# Side-chain swaps in a nanobody against an EfeO-type cupredoxin-like protein

The target was an EfeO-type cupredoxin-like domain-containing protein from Pseudomonadota, possibly a single domain of it. The binder, a 114-residue nanobody, was numbered sequentially along its chain.

Target: MFAWVLLVSVPLAARAADADAQQVTVHLGDYRFQPETIEVVAGRPVELTLVNDDKITPHNFTLKEPAAGLDLSANVSGGQSATLRFTPQTAGTYPLYCNKKLPFMKSHRERGMEAKLVVKPAS

Starting binder: QVQLVESGGGLVQVGGSLRLSCVVSGSIFSDYNIGWYRQAPGKRREMVADITSSRIEIYAGSVKGRFTISRDNAKKTSYLQMNNVKPEDTGVYYCRLSGRSTYWGQGTQVTVSS

The two are predicted to dock like this:
């Protein structure tokens, strides 16, 4: 007990950081994100849980805003979930989408699978 | 050349803990993403956790809250802390370094026994 506490000046760290993190759940499925507007606050860690409600169709979460330090990409197989953990620094509204595409078909983005991350200024 | 060497695998009891390490040799590391994948017998290789060069962490839902990924750029090492292990965590764990190119380690066996 005491030994692992000494090994982790960051205490079982994942849990301490998780306790302070903004918890957000986003459902993927039927070529949609739900919610389509994701609100978080700058300067605080975010734990964004992605849940793919489709049983077979894979989806992903793609947000590419390198000027804001946001290069987020996570694939989620049908029926699975994944968690992104990041700390947004710059307030703003950032588009995101699913970039999945089968040959000779519209991409999921072209089918309307888009959302936005709204990063509010720290109070 | 770039080589990835995993270590720390072995036998662990259900509910126990294990720490895997992946040491990268060569000149690259800091600008690459590093992560852990696993493959159980008869299953496809799946992502377990990944940490980007900007320290964004990604976890599979099956390990959320139990596993923690980290990286030490000075040591060119990634760690996977596995807590509260379950039988379904049994498999070969592979380190993956990805960026302009993708590199894999040889894998380390983790076996969870009841």

The site lay mainly on the target's β-strands. Binder CDR2 residues Ile56 to Tyr59 ran along target Thr83 to Phe86, and nearby framework residues reached target Ser81, Thr49 and Arg15. Every structure and binding outcome here was computed rather than measured. All swaps were in the binder, and the starting design served as the first lead.

## I58T and Y59Q

In this model, I58T with Y59Q appeared to leave the binder far worse at binding. Binder Ile58 had packed against target Leu84, and the Tyr59 backbone had hydrogen-bonded to target Thr83. The design had no reliable pose, possibly because polar threonine suited the leucine poorly.

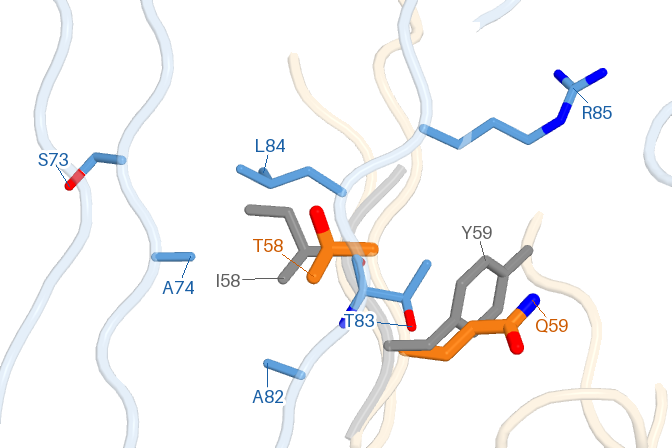
I58T and Y59Q overlaid on the lead's pose near target Thr83 and Leu84, with old side chains gray, new ones orange and target residues blue. Each close-up shows one of several predicted models, with close polar atoms joined by dashes; only those that persist from model to model count as bonds in the text.

## S101G and T102S

The modeled complex suggested that S101G with T102S greatly loosened binding. Neither CDR3 residue had touched the target consistently, so contacts did not explain why the pose became uncertain.

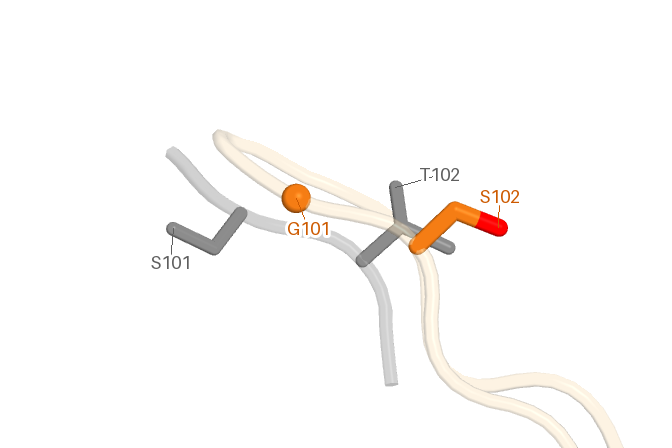
S101G and T102S, with no target residue close enough to draw.

## I58T and Y59G

Against the current lead, I58T with Y59G was predicted to give a much poorer binder, without a dependable pose. Glycine can still form backbone bonds, but its flexibility may have unsettled the pairing with target Thr83. Thr58 could equally have been responsible.

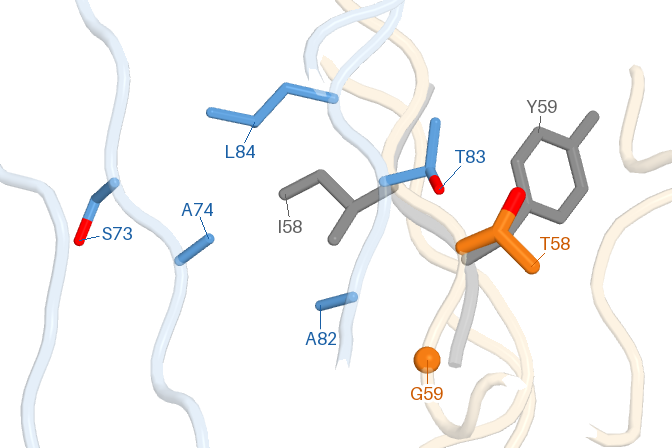
I58T and Y59G overlaid on the lead's pose near target Thr83 and Leu84.

## I56L and Y59F

The computed effect of I56L with Y59F was about neutral, and the lead was retained. Binder Leu56 kept isoleucine's contacts with target Leu72 and Phe86 and added Leu84. Phe59 preserved the backbone bond to target Thr83, suggesting that the tyrosine hydroxyl was dispensable.

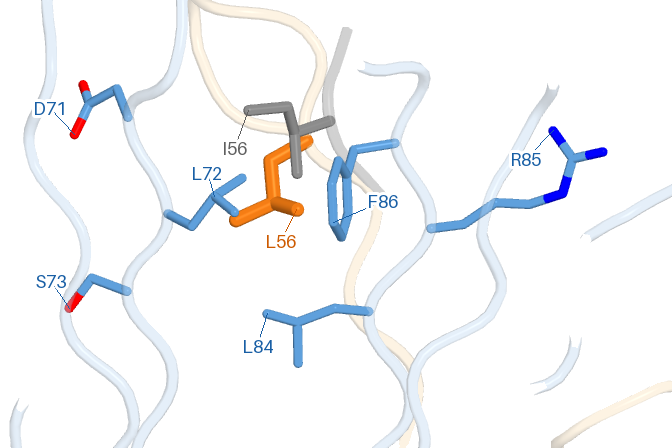
I56L beside target Leu72, Leu84 and Phe86.

## E57H and Y59W

With E57H and Y59W adopted, the target was expected to be held far more weakly. Binder Glu57 had met target Arg85 through packing, a backbone bond and a salt bridge. Histidine lacked the negative charge, tryptophan enlarged position 59, and no convincing pose emerged.

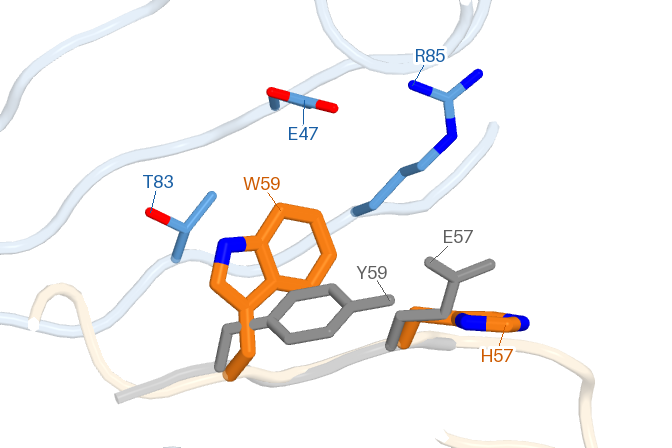
E57H and Y59W near target Glu47, Thr83 and Arg85.

## E57V and Y59K

When introduced together, E57V and Y59K severely impaired predicted binding, leaving the pose unresolved. Losing the acid and adding a lysine may have been unfavorable near positively charged target Arg85.

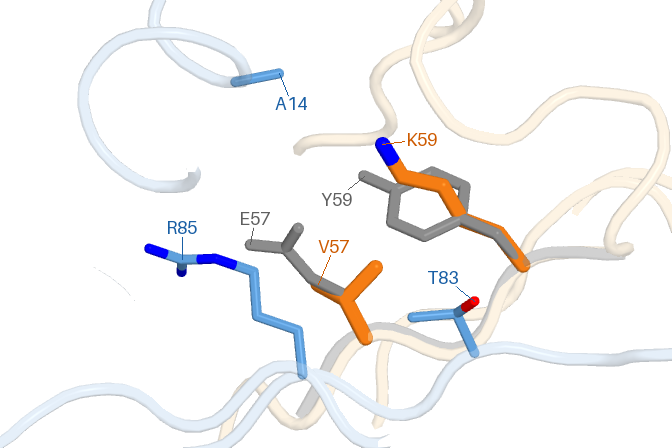
E57V and Y59K overlaid on the lead's pose near target Thr83 and Arg85.

## I56R and I58T

In the model, I56R with I58T appeared to make binding much worse, and the binder could not be placed reliably. Both isoleucines had rested on the hydrophobic patch of target Leu72, Leu84 and Phe86, which probably suited charged or polar replacements poorly.

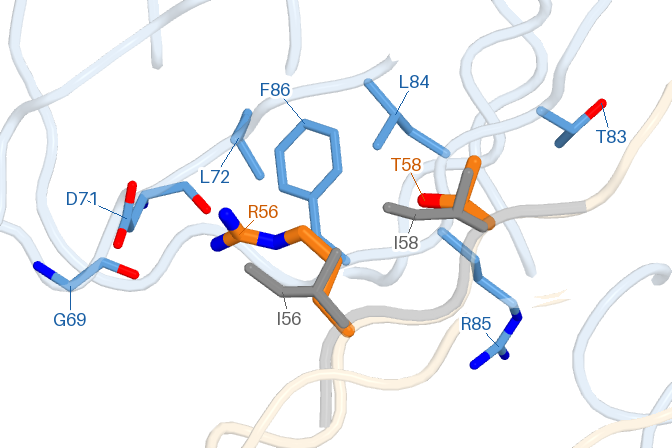
I56R and I58T overlaid on the lead's pose near target Leu72, Leu84 and Phe86.

## R55S and I58E

Modeling suggested that R55S with I58E sharply loosened binding, with no settled pose. Binder Arg55 had only grazed target Arg85, so the likelier cause was a carboxylate where Ile58 had covered target Leu84.

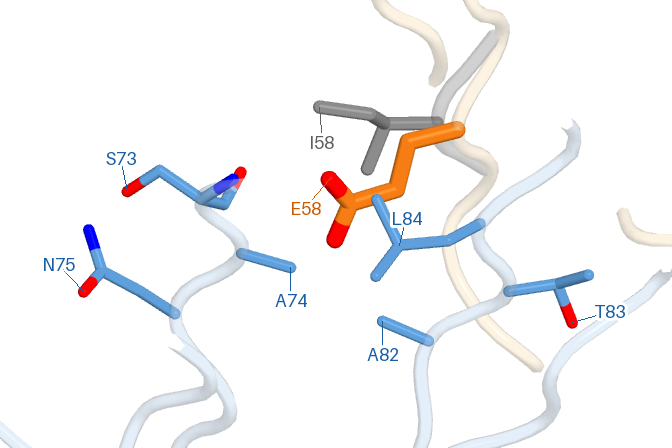
I58E overlaid on the lead's pose near target Ala74 and Leu84.

## R55K and Y59L

Relative to the current lead, R55K with Y59L was predicted to yield a far poorer binder. Lysine conserved the charge beside target Arg85, which cast suspicion on losing the ring at binder position 59. No trustworthy pose was available to check this.

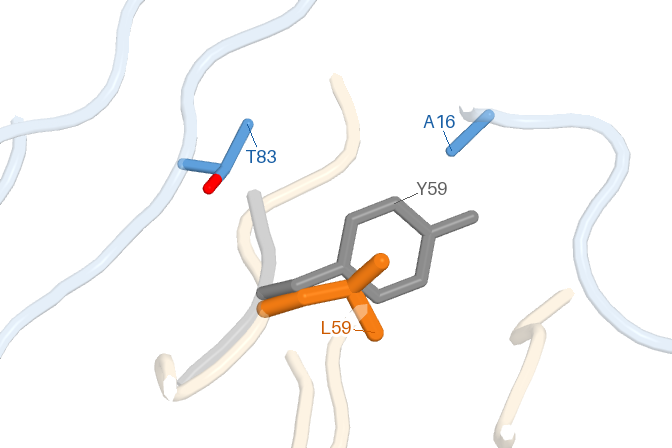
Y59L near target Ala16 and Thr83.

## I58V and Y59N

The calculated effect of I58V with Y59N was strongly unfavorable, and the pose was indeterminate. Valine offered less reach toward target Leu84, while asparagine replaced the ring beside target Thr83. Either could have mattered.

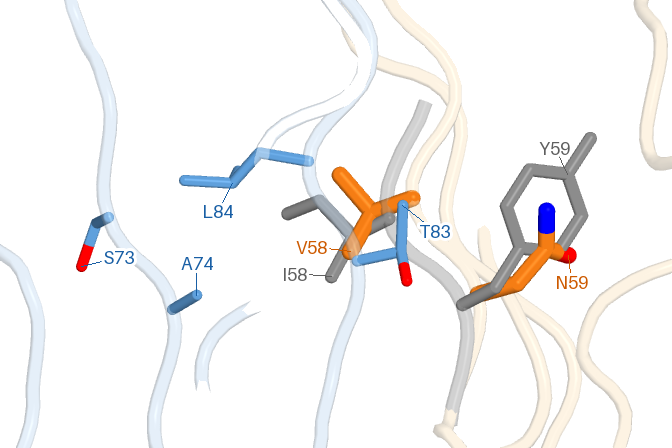
I58V and Y59N overlaid on the lead's pose near target Thr83 and Leu84.

## I58Y and Y59H

Adopting I58Y and Y59H was expected to weaken the hold on the target greatly. No credible pose was found. Tyrosine may have been too bulky against target Leu84, or histidine too polar a substitute for binder Tyr59.

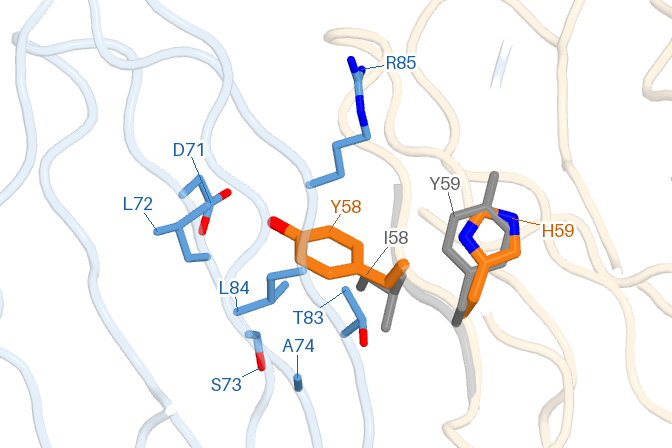
I58Y and Y59H overlaid on the lead's pose near target Ala74, Thr83 and Leu84.

## I56E and Y59W

Introducing I56E and Y59W badly impaired modeled binding and left the placement uncertain. Glutamate put a charge where isoleucine had packed against target Leu72 and Phe86, a plausible penalty, although Trp59 may also have contributed.

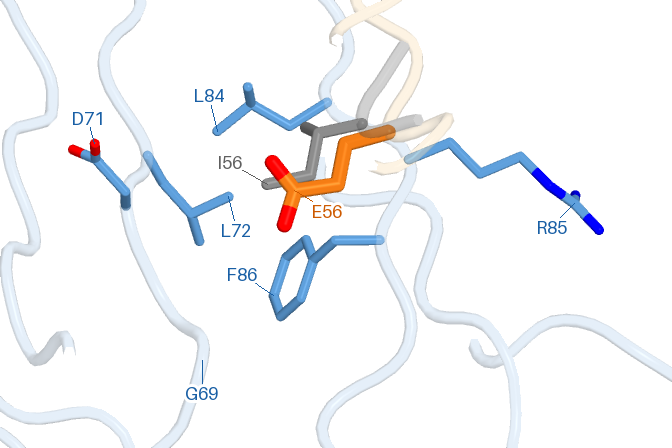
I56E near target Asp71, Leu72 and Phe86.

## I56A and I58M

In this model, I56A with I58M appeared to leave binding little changed, so the lead stood. Binder Ala56 only brushed target Leu72, Arg85 and Phe86, whereas Met58 kept target Leu84 and added Ala74. The gain may have offset the loss.

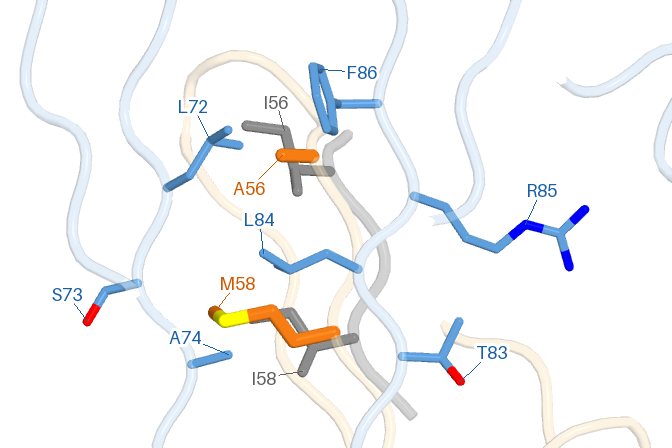
I56A and I58M beside target Leu72, Ala74, Leu84 and Phe86.

## R55V and Y59N

The prediction indicated that R55V with Y59N markedly loosened binding, with no clear pose. Binder Arg55 had made little contact with target Arg85. Asn59 was shared with an earlier unfavorable design, making it the stronger suspect.

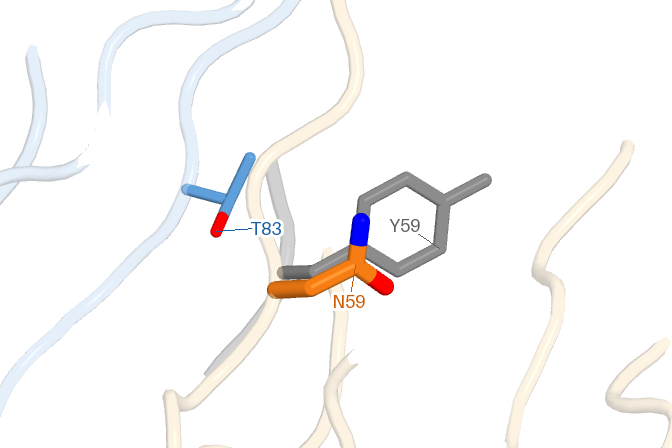
Y59N near target Thr83.

## R55N and I56V

Against the current lead, R55N with I56V was predicted to give a far better binder, and both swaps were carried forward. Binder Asn55 still only grazed target Arg85, and Val56 still packed against target Leu72 and Phe86. These unchanged contacts did not explain the gain. Less repulsion from Arg85 was possible, but the earlier uncharged residues at position 55, each paired with another swap, had shown no benefit.

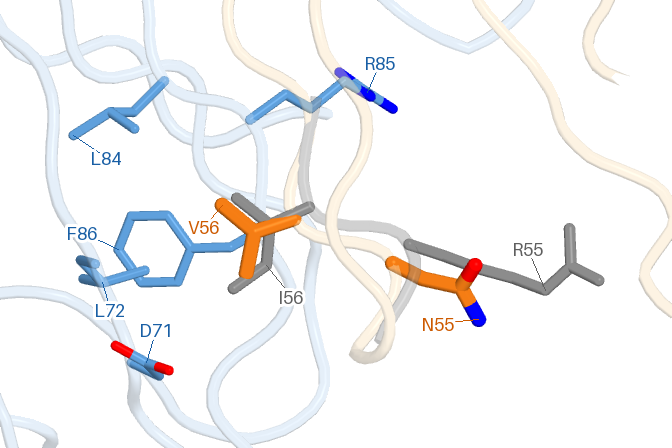
R55N and I56V near target Leu72, Arg85 and Phe86.

## N33K and S98E

The computed effect of N33K with S98E was favorable, and this design became the lead. Neither position, in CDR1 and CDR3 respectively, made steady target contact before or after, so any benefit was presumably indirect.

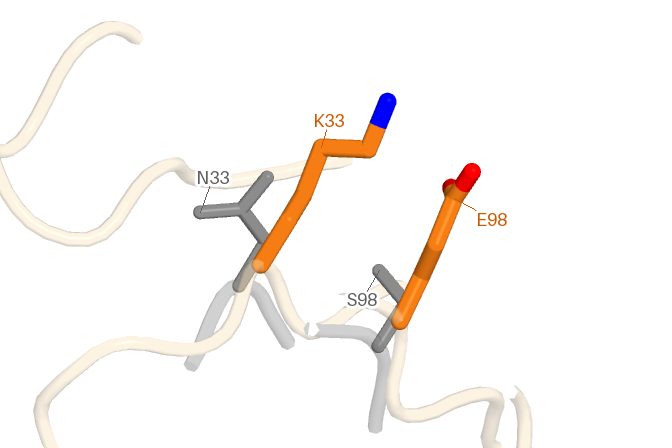
N33K and S98E, with no target residue close enough to draw.

## T52H and I58L

With T52H and I58L adopted, the target was expected to be held more tightly, and both swaps were kept. Binder Thr52 had hardly reached target Asp71, whereas His52, a longer hydrogen-bond donor, bonded to it and packed against it. Leu58 retained target Leu84 and added Ala74, as methionine had. Both swaps plausibly helped, but neither was tested alone.

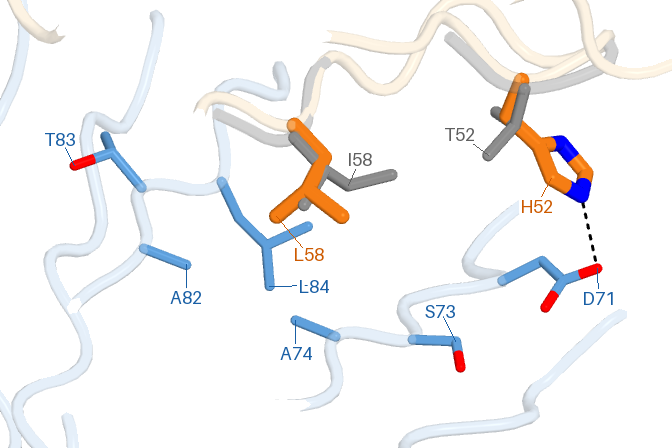
T52H and I58L beside target Asp71, Ala74 and Leu84.

## What the target wants from a binder

The best design carried N33K, T52H, R55N, I56V, I58L and S98E. It had a confidently modeled interface and was predicted to bind far better than the start.

Final binder: QVQLVESGGGLVQVGGSLRLSCVVSGSIFSDYKIGWYRQAPGKRREMVADIHSSNVELYAGSVKGRFTISRDNAKKTSYLQMNNVKPEDTGVYYCRLEGRSTYWGQGTQVTVSS

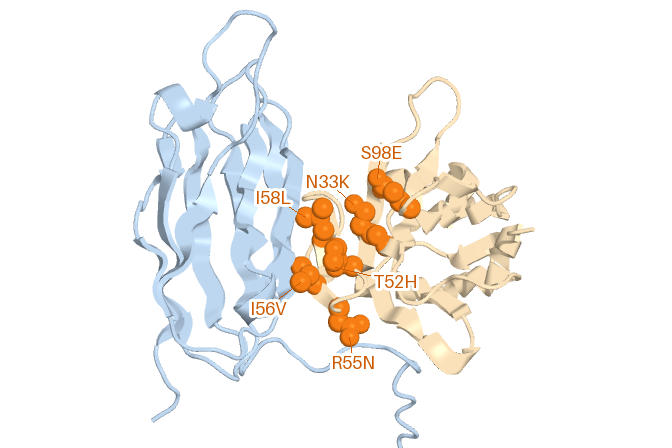
The final complex, with the target pale blue, the binder pale orange and changed side chains as orange spheres.

The predictions favored a binder strand paired with the target's, with backbone bonds from binder Glu57, Tyr59 and Gly61 to target Arg85, Thr83 and Ser81. An acid suited position 57, whose salt bridge in the final model was to target Arg15 rather than Arg85. In the framework, binder Lys64 hydrogen-bonded to target Thr49, while Thr68 and Gln81 packed against target Arg15 and Ala13.

Among side chains, the predictions favored a modest aliphatic residue such as valine at 56, against target Leu72 and Phe86, and leucine at 58, across Ala74 and Leu84. They also favored histidine at 52 facing target Asp71, asparagine at 55, and tyrosine or phenylalanine at 59.

The models argued against charge at 56, polar or aromatic residues at 58, loss of the acid at 57, the other replacements tried at 59, and the combination of S101G and T102S. Because every design paired two swaps, these single-position preferences remained inferences.